The target is a DUF3489 domain-containing protein from Alphaproteobacteria.

Target sequence: MSDADDRIEIESITSPNHVQRVNRAKYMAMREALLPVLPKTAPGVTVAEAKAALLDHLSPDLFPGGAKAGWWLKAVQLDLEAKGVIARGSAKPVRLYRCA

Starting minibinder: MSKRKKKKELEQFLQEGMEEALENSENPGSYKPYIYEIFRDFARDKFYEDDEELLELFEEFLEQ

Here is the predicted structure of the unmutated complex.
Amino acid sequence: MSDADDRIEIESITSPNHVQRVNRAKYMAMREALLPVLPKTAPGVTVAEAKAALLDHLSPDLFPGGAKAGWWLKAVQLDLEAKGVIARGSAKPVRLYRCA
Amino acid sequence: MSKRKKKKELEQFLQEGMEEALENSENPGSYKPYIYEIFRDFARDKFYEDDEELLELFEEFLEQ
Repeated sequence: MSDADDRIEIESITSPNHVQRVNRAKYMAMREALLPVLPKTAPGVTVAEAKAALLDHLSPDLFPGGAKAGWWLKAVQLDLEAKGVIARGSAKPVRLYRCA
Repeated sequence: MSKRKKKKELEQFLQEGMEEALENSENPGSYKPYIYEIFRDFARDKFYEDDEELLELFEEFLEQ
């Protein structure tokens, strides 16, 4: 019997009736590394600054050598924005902060 | 950054996303719109925001 707990559902902005499943361990590791480095107030930090700050907190087993960290950061960022957990400001480059 | 270096970085980003999709799916085509959405946001933030150019690069990548 497949274990559905190995994956987590994330929202798709381009396919609202379609739920994507991703690796739960990698998603949660990136989420746990990302959230603490984001300020609780706007304007927040740039995506590049967030990536630099979180790399030392990523599991080396799940992200050996930091591999794919940029991909997973963006994937988790978009999901958390869709869920209202974090937000981006209007400036360029994008700056992220936690909602609340 | 030169056009050539930007294209290389964008293609590397796509390769990483495709590798994750292939590890997680027996139906690789189901991840294409998801991969594009993440790629587009990355590229618009870091480099260039022309959706036509980004779609062309994405389609060329998929044909490899």

All structures and binding changes described here are a computational model's predictions, not laboratory observations.

## Variant 1

Per the model, binding after E16→D + E37→D moves upward from the starting design. On binder helix 2, E37 merely rests against target I13 and T14, whereas D37 hydrogen-bonds to target S12 and T14 and contacts S15. The shorter acid plausibly meets this loop's hydroxyls better, though its effect isn't isolated. On helix 1, D16 keeps the contact with target K68. Both swaps carry forward as the running best.

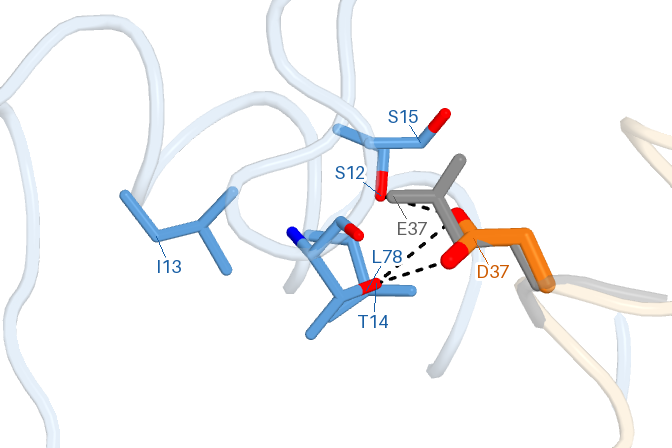
E37→D beside target S12, T14 and S15, with the old side chain gray, the new one orange and target residues blue. Here and below, any dashes link polar atoms that lie close in one sampled model; only those that persist from model to model count as bonds in the text.

## Variant 2

In silico, the F13→Y + E20→K + Y34→F + I38→L variant's affinity falls far below the running best's. All four original residues, spread over helices 1 and 2, touch target W71, and E20 also forms salt bridges with target K26 and K68. No reliable complex emerges, so the new contacts are unknown. Placing a lysine beside two target lysines is the obvious suspect.

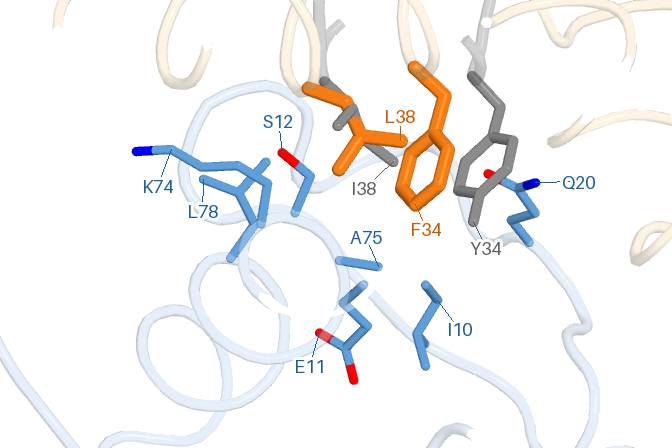
Y34→F + I38→L with target I10, Q20, K74, A75 and L78.

## Variant 3

With E20→K + E26→L + I35→L + F39→D in place, the target is predicted to be engaged far worse than by the running best. The model cannot place the binder with confidence. Besides repeating the charge reversal, this removes a loop acid paired with target R21 and alters two hydrophobic helix 2 residues near target W71, giving one a charge. Any of these could contribute.

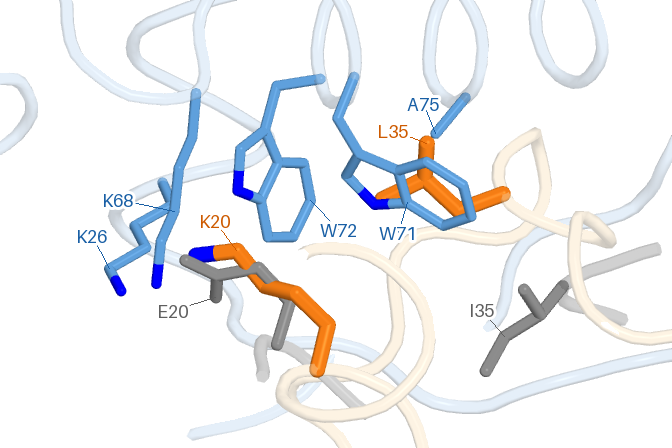
E20→K + I35→L overlaid on the earlier pose, with target K26, K68 and W71.

## Variant 4

The computed binding outcome for E9→I + E19→D + Y31→K, against the running best, is a gain. On helix 2, Y31 only grazes target Q20, while the flexible K31 hydrogen-bonds to it and to the backbone of target R21, which may explain the improvement. On helix 1, position 9 stays off the interface, D19 gives up a salt bridge to target K68, and E20 gains a hydrogen bond to target W72. All three swaps are kept.

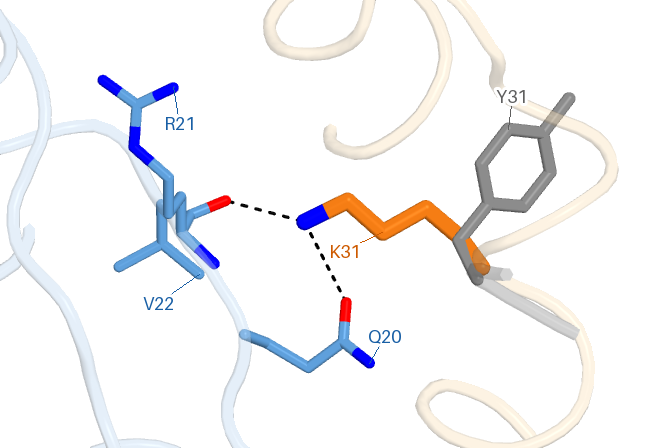
Y31→K beside target Q20, R21 and V22.

## Variant 5

If E23→D + R44→Y is engineered into this binder, the target is expected to find it a looser partner than the running best. Helix 1's E23 forms a salt bridge with target K26 that D23 seems too short to keep. On helix 2, Y44 finds a new contact with target K92, but binder F13 and F42 lose theirs with target G70 and K74, respectively. Shortening an acid evidently doesn't suit every site.

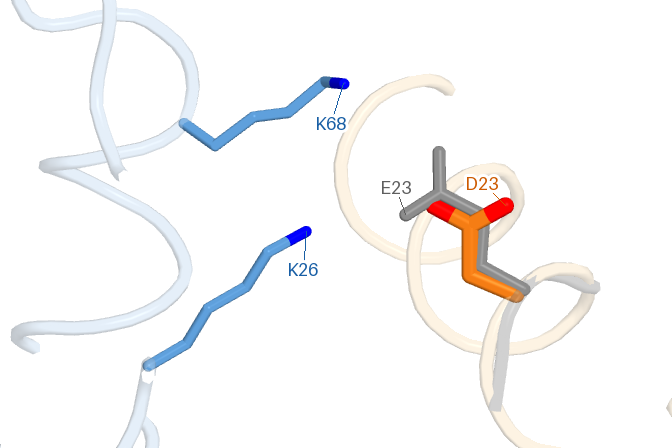
E23→D with target K26 and K68.

## Variant 6

Once F13→L + D19→K + Y34→Q + I38→A is introduced, the design becomes a much weaker predicted binder than the running best, with no trustworthy bound structure. Binder F13, Y34 and I38 surround target W71, so trimming all three probably strips away hydrophobic cover. K19 also puts a positive charge near target K68.

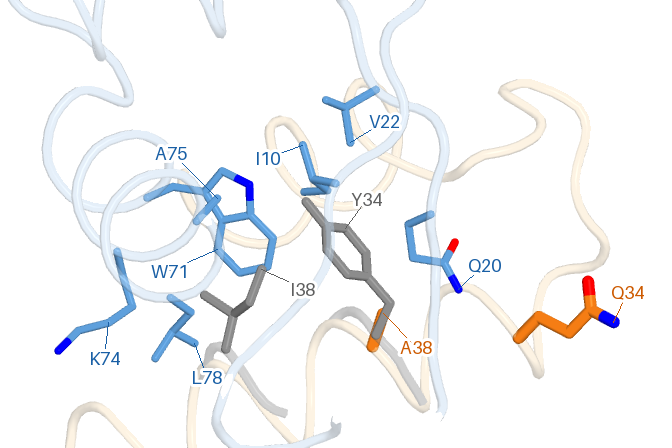
Y34→Q + I38→A overlaid on the earlier pose, with target I10, Q20, W71 and A75.

## Variant 7

Per the model, binding after F13→Y + F42→Y moves neither up nor down appreciably. On helix 1, Y13 stays against target G70 and W71 and adds a hydrogen bond to the G70 backbone, but loses target K74. On helix 2, Y42 only brushes that lysine, which F42 leans on. The changes may simply cancel, and the running best stands.

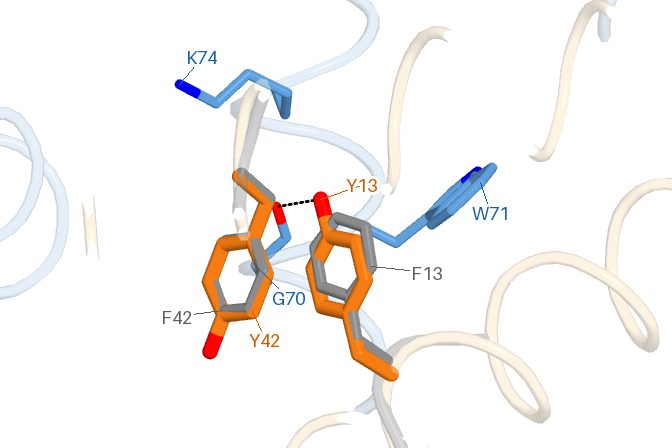
F13→Y + F42→Y around target G70, W71 and K74.

## Variant 8

In silico, the D19→E + K31→R + R40→M variant's affinity declines sharply relative to the running best. R31 keeps the charge but loses lysine's hydrogen bonds to target Q20 and R21, perhaps because its broader tip fits poorly against that strand. E19 restores the salt bridge to target K68 without rescuing the design. Helix 2's position 40 has no lasting target contact either way.

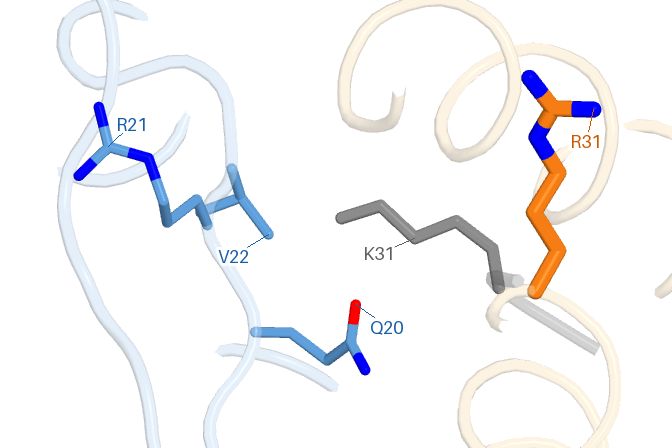
K31→R with target Q20, R21 and V22.

## Variant 9

With E20→R + F39→Y + R40→H in place, the modelled target is engaged far worse than by the running best, and the binding mode is uncertain. Binder F39 and R40 have little or no target contact to lose, whereas E20 ties together target K26, K68 and W72. Charge repulsion at position 20 is again the likeliest reading, although other swaps accompany it each time.

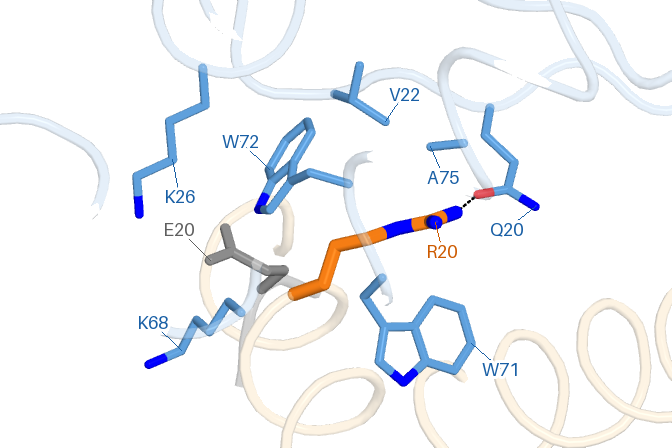
E20→R among target K26, K68, W71 and W72.

## Variant 10

The predicted binding outcome for D45→G + Y48→M, compared with the running best, is a large loss. D45 on helix 2 hydrogen-bonds to the backbone of target V94, and Y48 in the following loop lies against target K92. There is no dependable new complex to inspect, but glycine removes the bonding side chain and may also loosen the helix.

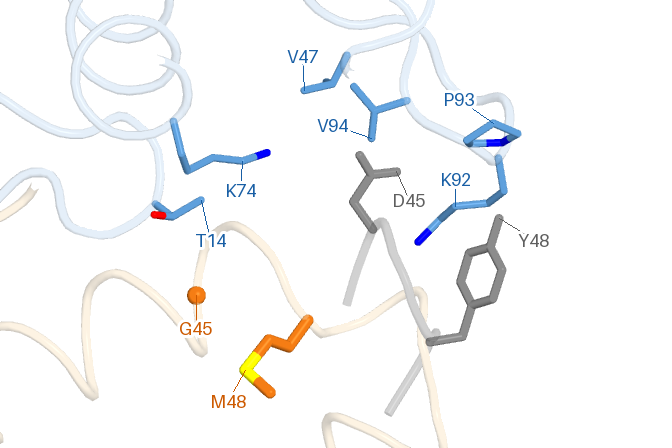
D45→G + Y48→M overlaid on the earlier pose, with target K92, P93 and V94.

## Variant 11

If L22→R + I38→L is engineered in, the target is predicted to find this binder a tighter partner than the running best. On helix 2, L38 keeps isoleucine's contacts with target W71, K74 and A75 and also reaches L78. Leucine branches farther from the backbone, which may suit this largely hydrophobic patch. R22 on helix 1 doesn't engage the target but could help indirectly. Both swaps carry forward, although I38→L was also part of variant 2's large loss.

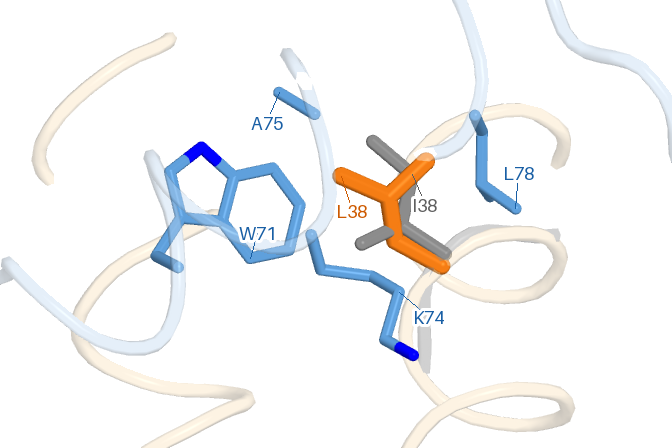
I38→L against target W71, K74, A75 and L78.

## Variant 12

Once A21→V + S25→G + S30→E + L62→M is introduced, the design becomes a tighter binder in the model, and the new running best. The swaps sit in helix 1, the following loop, helix 2 and helix 3. None holds a target contact before or after, so direct contacts don't explain the gain. A subtle backbone adjustment is possible, since binder N24 now hydrogen-bonds to the backbone of target R21, and binder E20 touches target W71.

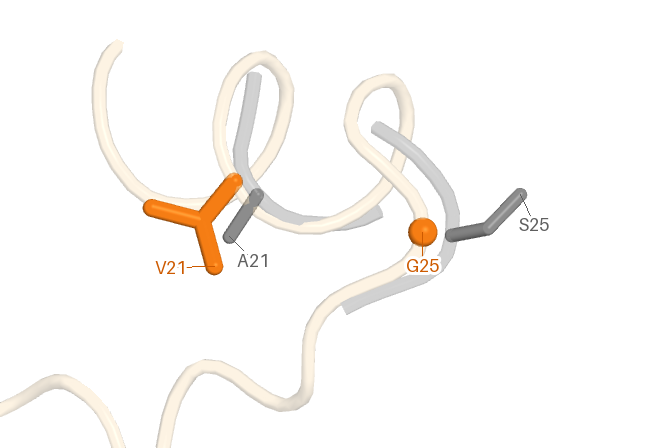
S25→G + A21→V, with no target residue near enough to draw.

## Variant 13

Per the model, binding after F13→W + I35→A + D37→E + D41→E moves steeply downward from the running best. On helix 2, E37 loses the hydrogen bonds to target S12 and T14, and E41 keeps the salt bridge to target R88 but not the one to K74. Both acids may be too long. W13 and A35 still touch target W71, but binder Y34 no longer does.

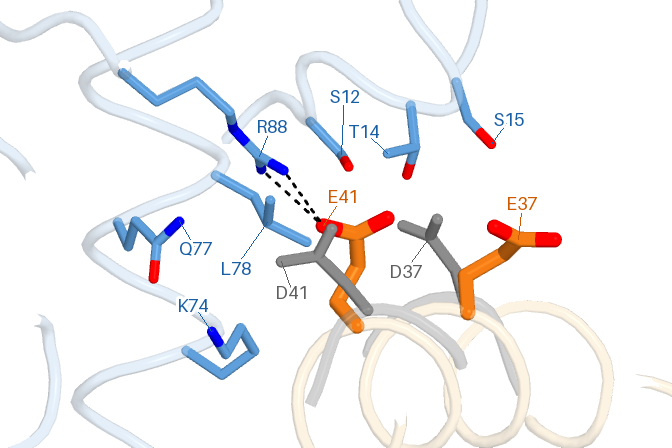
D41→E + D37→E with target S12, T14, S15, K74 and R88.

## Variant 14

In silico, the D16→F + Y34→R + I35→T variant's affinity drops far below the running best's, and no convincing bound arrangement appears. Binder Y34 and I35 both lie against target W71, where a charged and a polar replacement probably make poorer neighbours. F16 also removes an acid beside target K68.

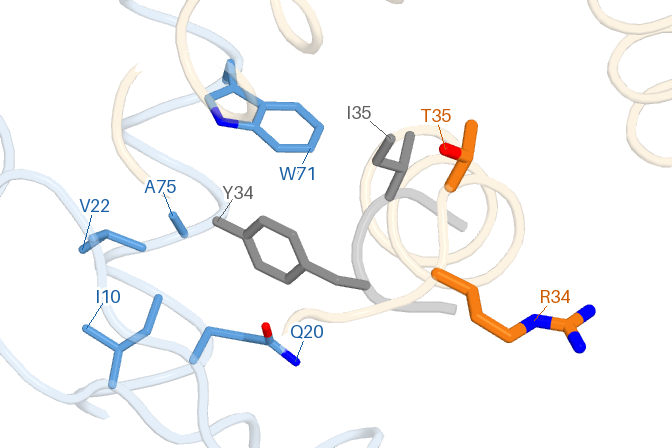
Y34→R + I35→T overlaid on the earlier pose, with target Q20, V22 and W71.

## Variant 15

With L38→R + D41→E + D45→S + Y48→L in place, predicted engagement of the target is far worse than with the running best. R38 hydrogen-bonds to target Q20 but loses L78 and brings a charge into the hydrophobic patch, likely at a cost. E41 again lacks the salt bridge to target K74. S45 bonds to that lysine instead of the target's V94 backbone, while L48 retains target K92.

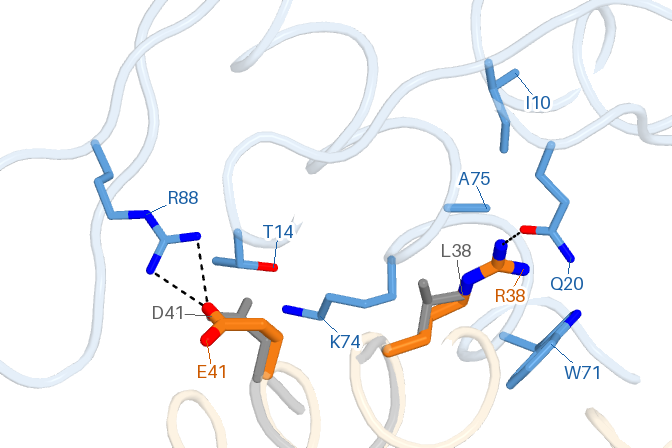
L38→R + D41→E with target Q20, W71, K74 and R88.

## Variant 16

The computed binding outcome for N24→L + K31→S + D37→N + L38→I, against the running best, is a loss. At the end of helix 1, L24 keeps its backbone bond to target R7 but cannot make asparagine's side-chain bonds to target R7 and R21. N37 trades hydrogen bonds with target S12 and T14 for one with S15. S31 and I38 keep their predecessors' partners, so positions 24 and 37 look the likelier causes.

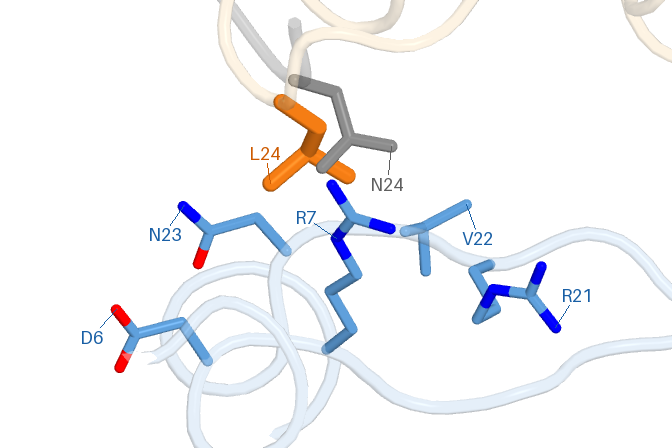
N24→L beside target R7, R21, V22 and N23.

## Variant 17

If E23→Y + E26→P is engineered in, the target is expected to find the binder a looser partner than the running best. Y23 forfeits the salt bridge to target K26 and only skims target R7 and N23. In the loop, P26 loses a faint contact with target R21. Nearby, binder N24 loses its side-chain hold on target R7, possibly because proline constrains the loop.

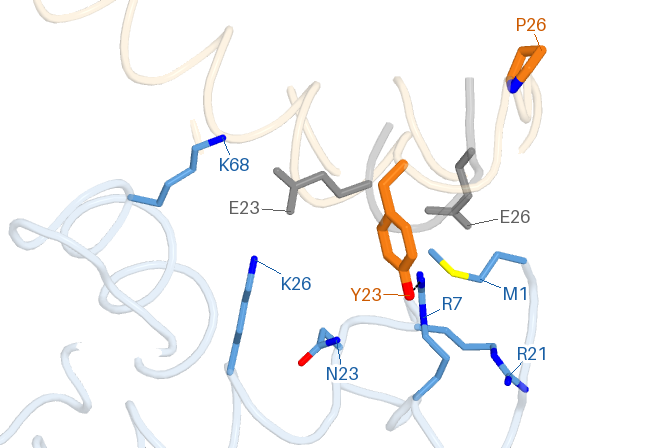
E23→Y + E26→P with target R7, R21, N23 and K26.

## What this target wants

The overall best is variant 12, which accumulates the swaps of variants 1, 4, 11 and 12 and is predicted to bind far better than the start, through a confidently modelled interface.

Final sequence: MSKRKKKKILEQFLQDGMDEVRENGENPGEKKPYIYDLFRDFARDKFYEDDEELLELFEEFMEQ

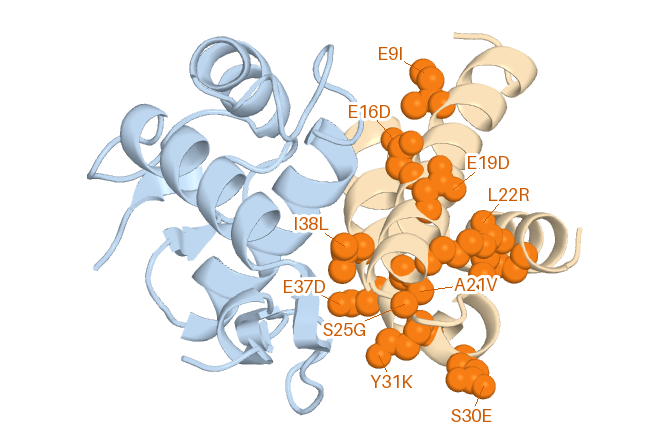
The final complex, with the target pale blue, the binder pale orange and side chains that differ from the start as orange spheres.

Every swap is tested alongside others, so individual preferences remain inferences. The predictions favor a hydrophobic centre around target W71, built from binder aromatics F13 and Y34 and aliphatics I35 and L38. Around it they favor acids facing the target's basic residues: binder E20 for K26 and K68, binder E23 for K26, and binder D41 for K74 and R88. Length appears to matter, with glutamate preferred at binder position 23 and aspartate at 37 and 41.

At the rim, the model favors hydrogen-bonding side chains: binder N24 for target R7 and R21, K31 for target Q20, D37 for target S12 and T14, and D45 for the target's V94 backbone, with binder Y48 resting on target K92.

The predictions argue against a positive charge at binder position 20, small or charged residues in the hydrophobic centre, arginine at 31 and glycine at 45. Even swaps that preserve charge deserve caution when they change a side chain's reach.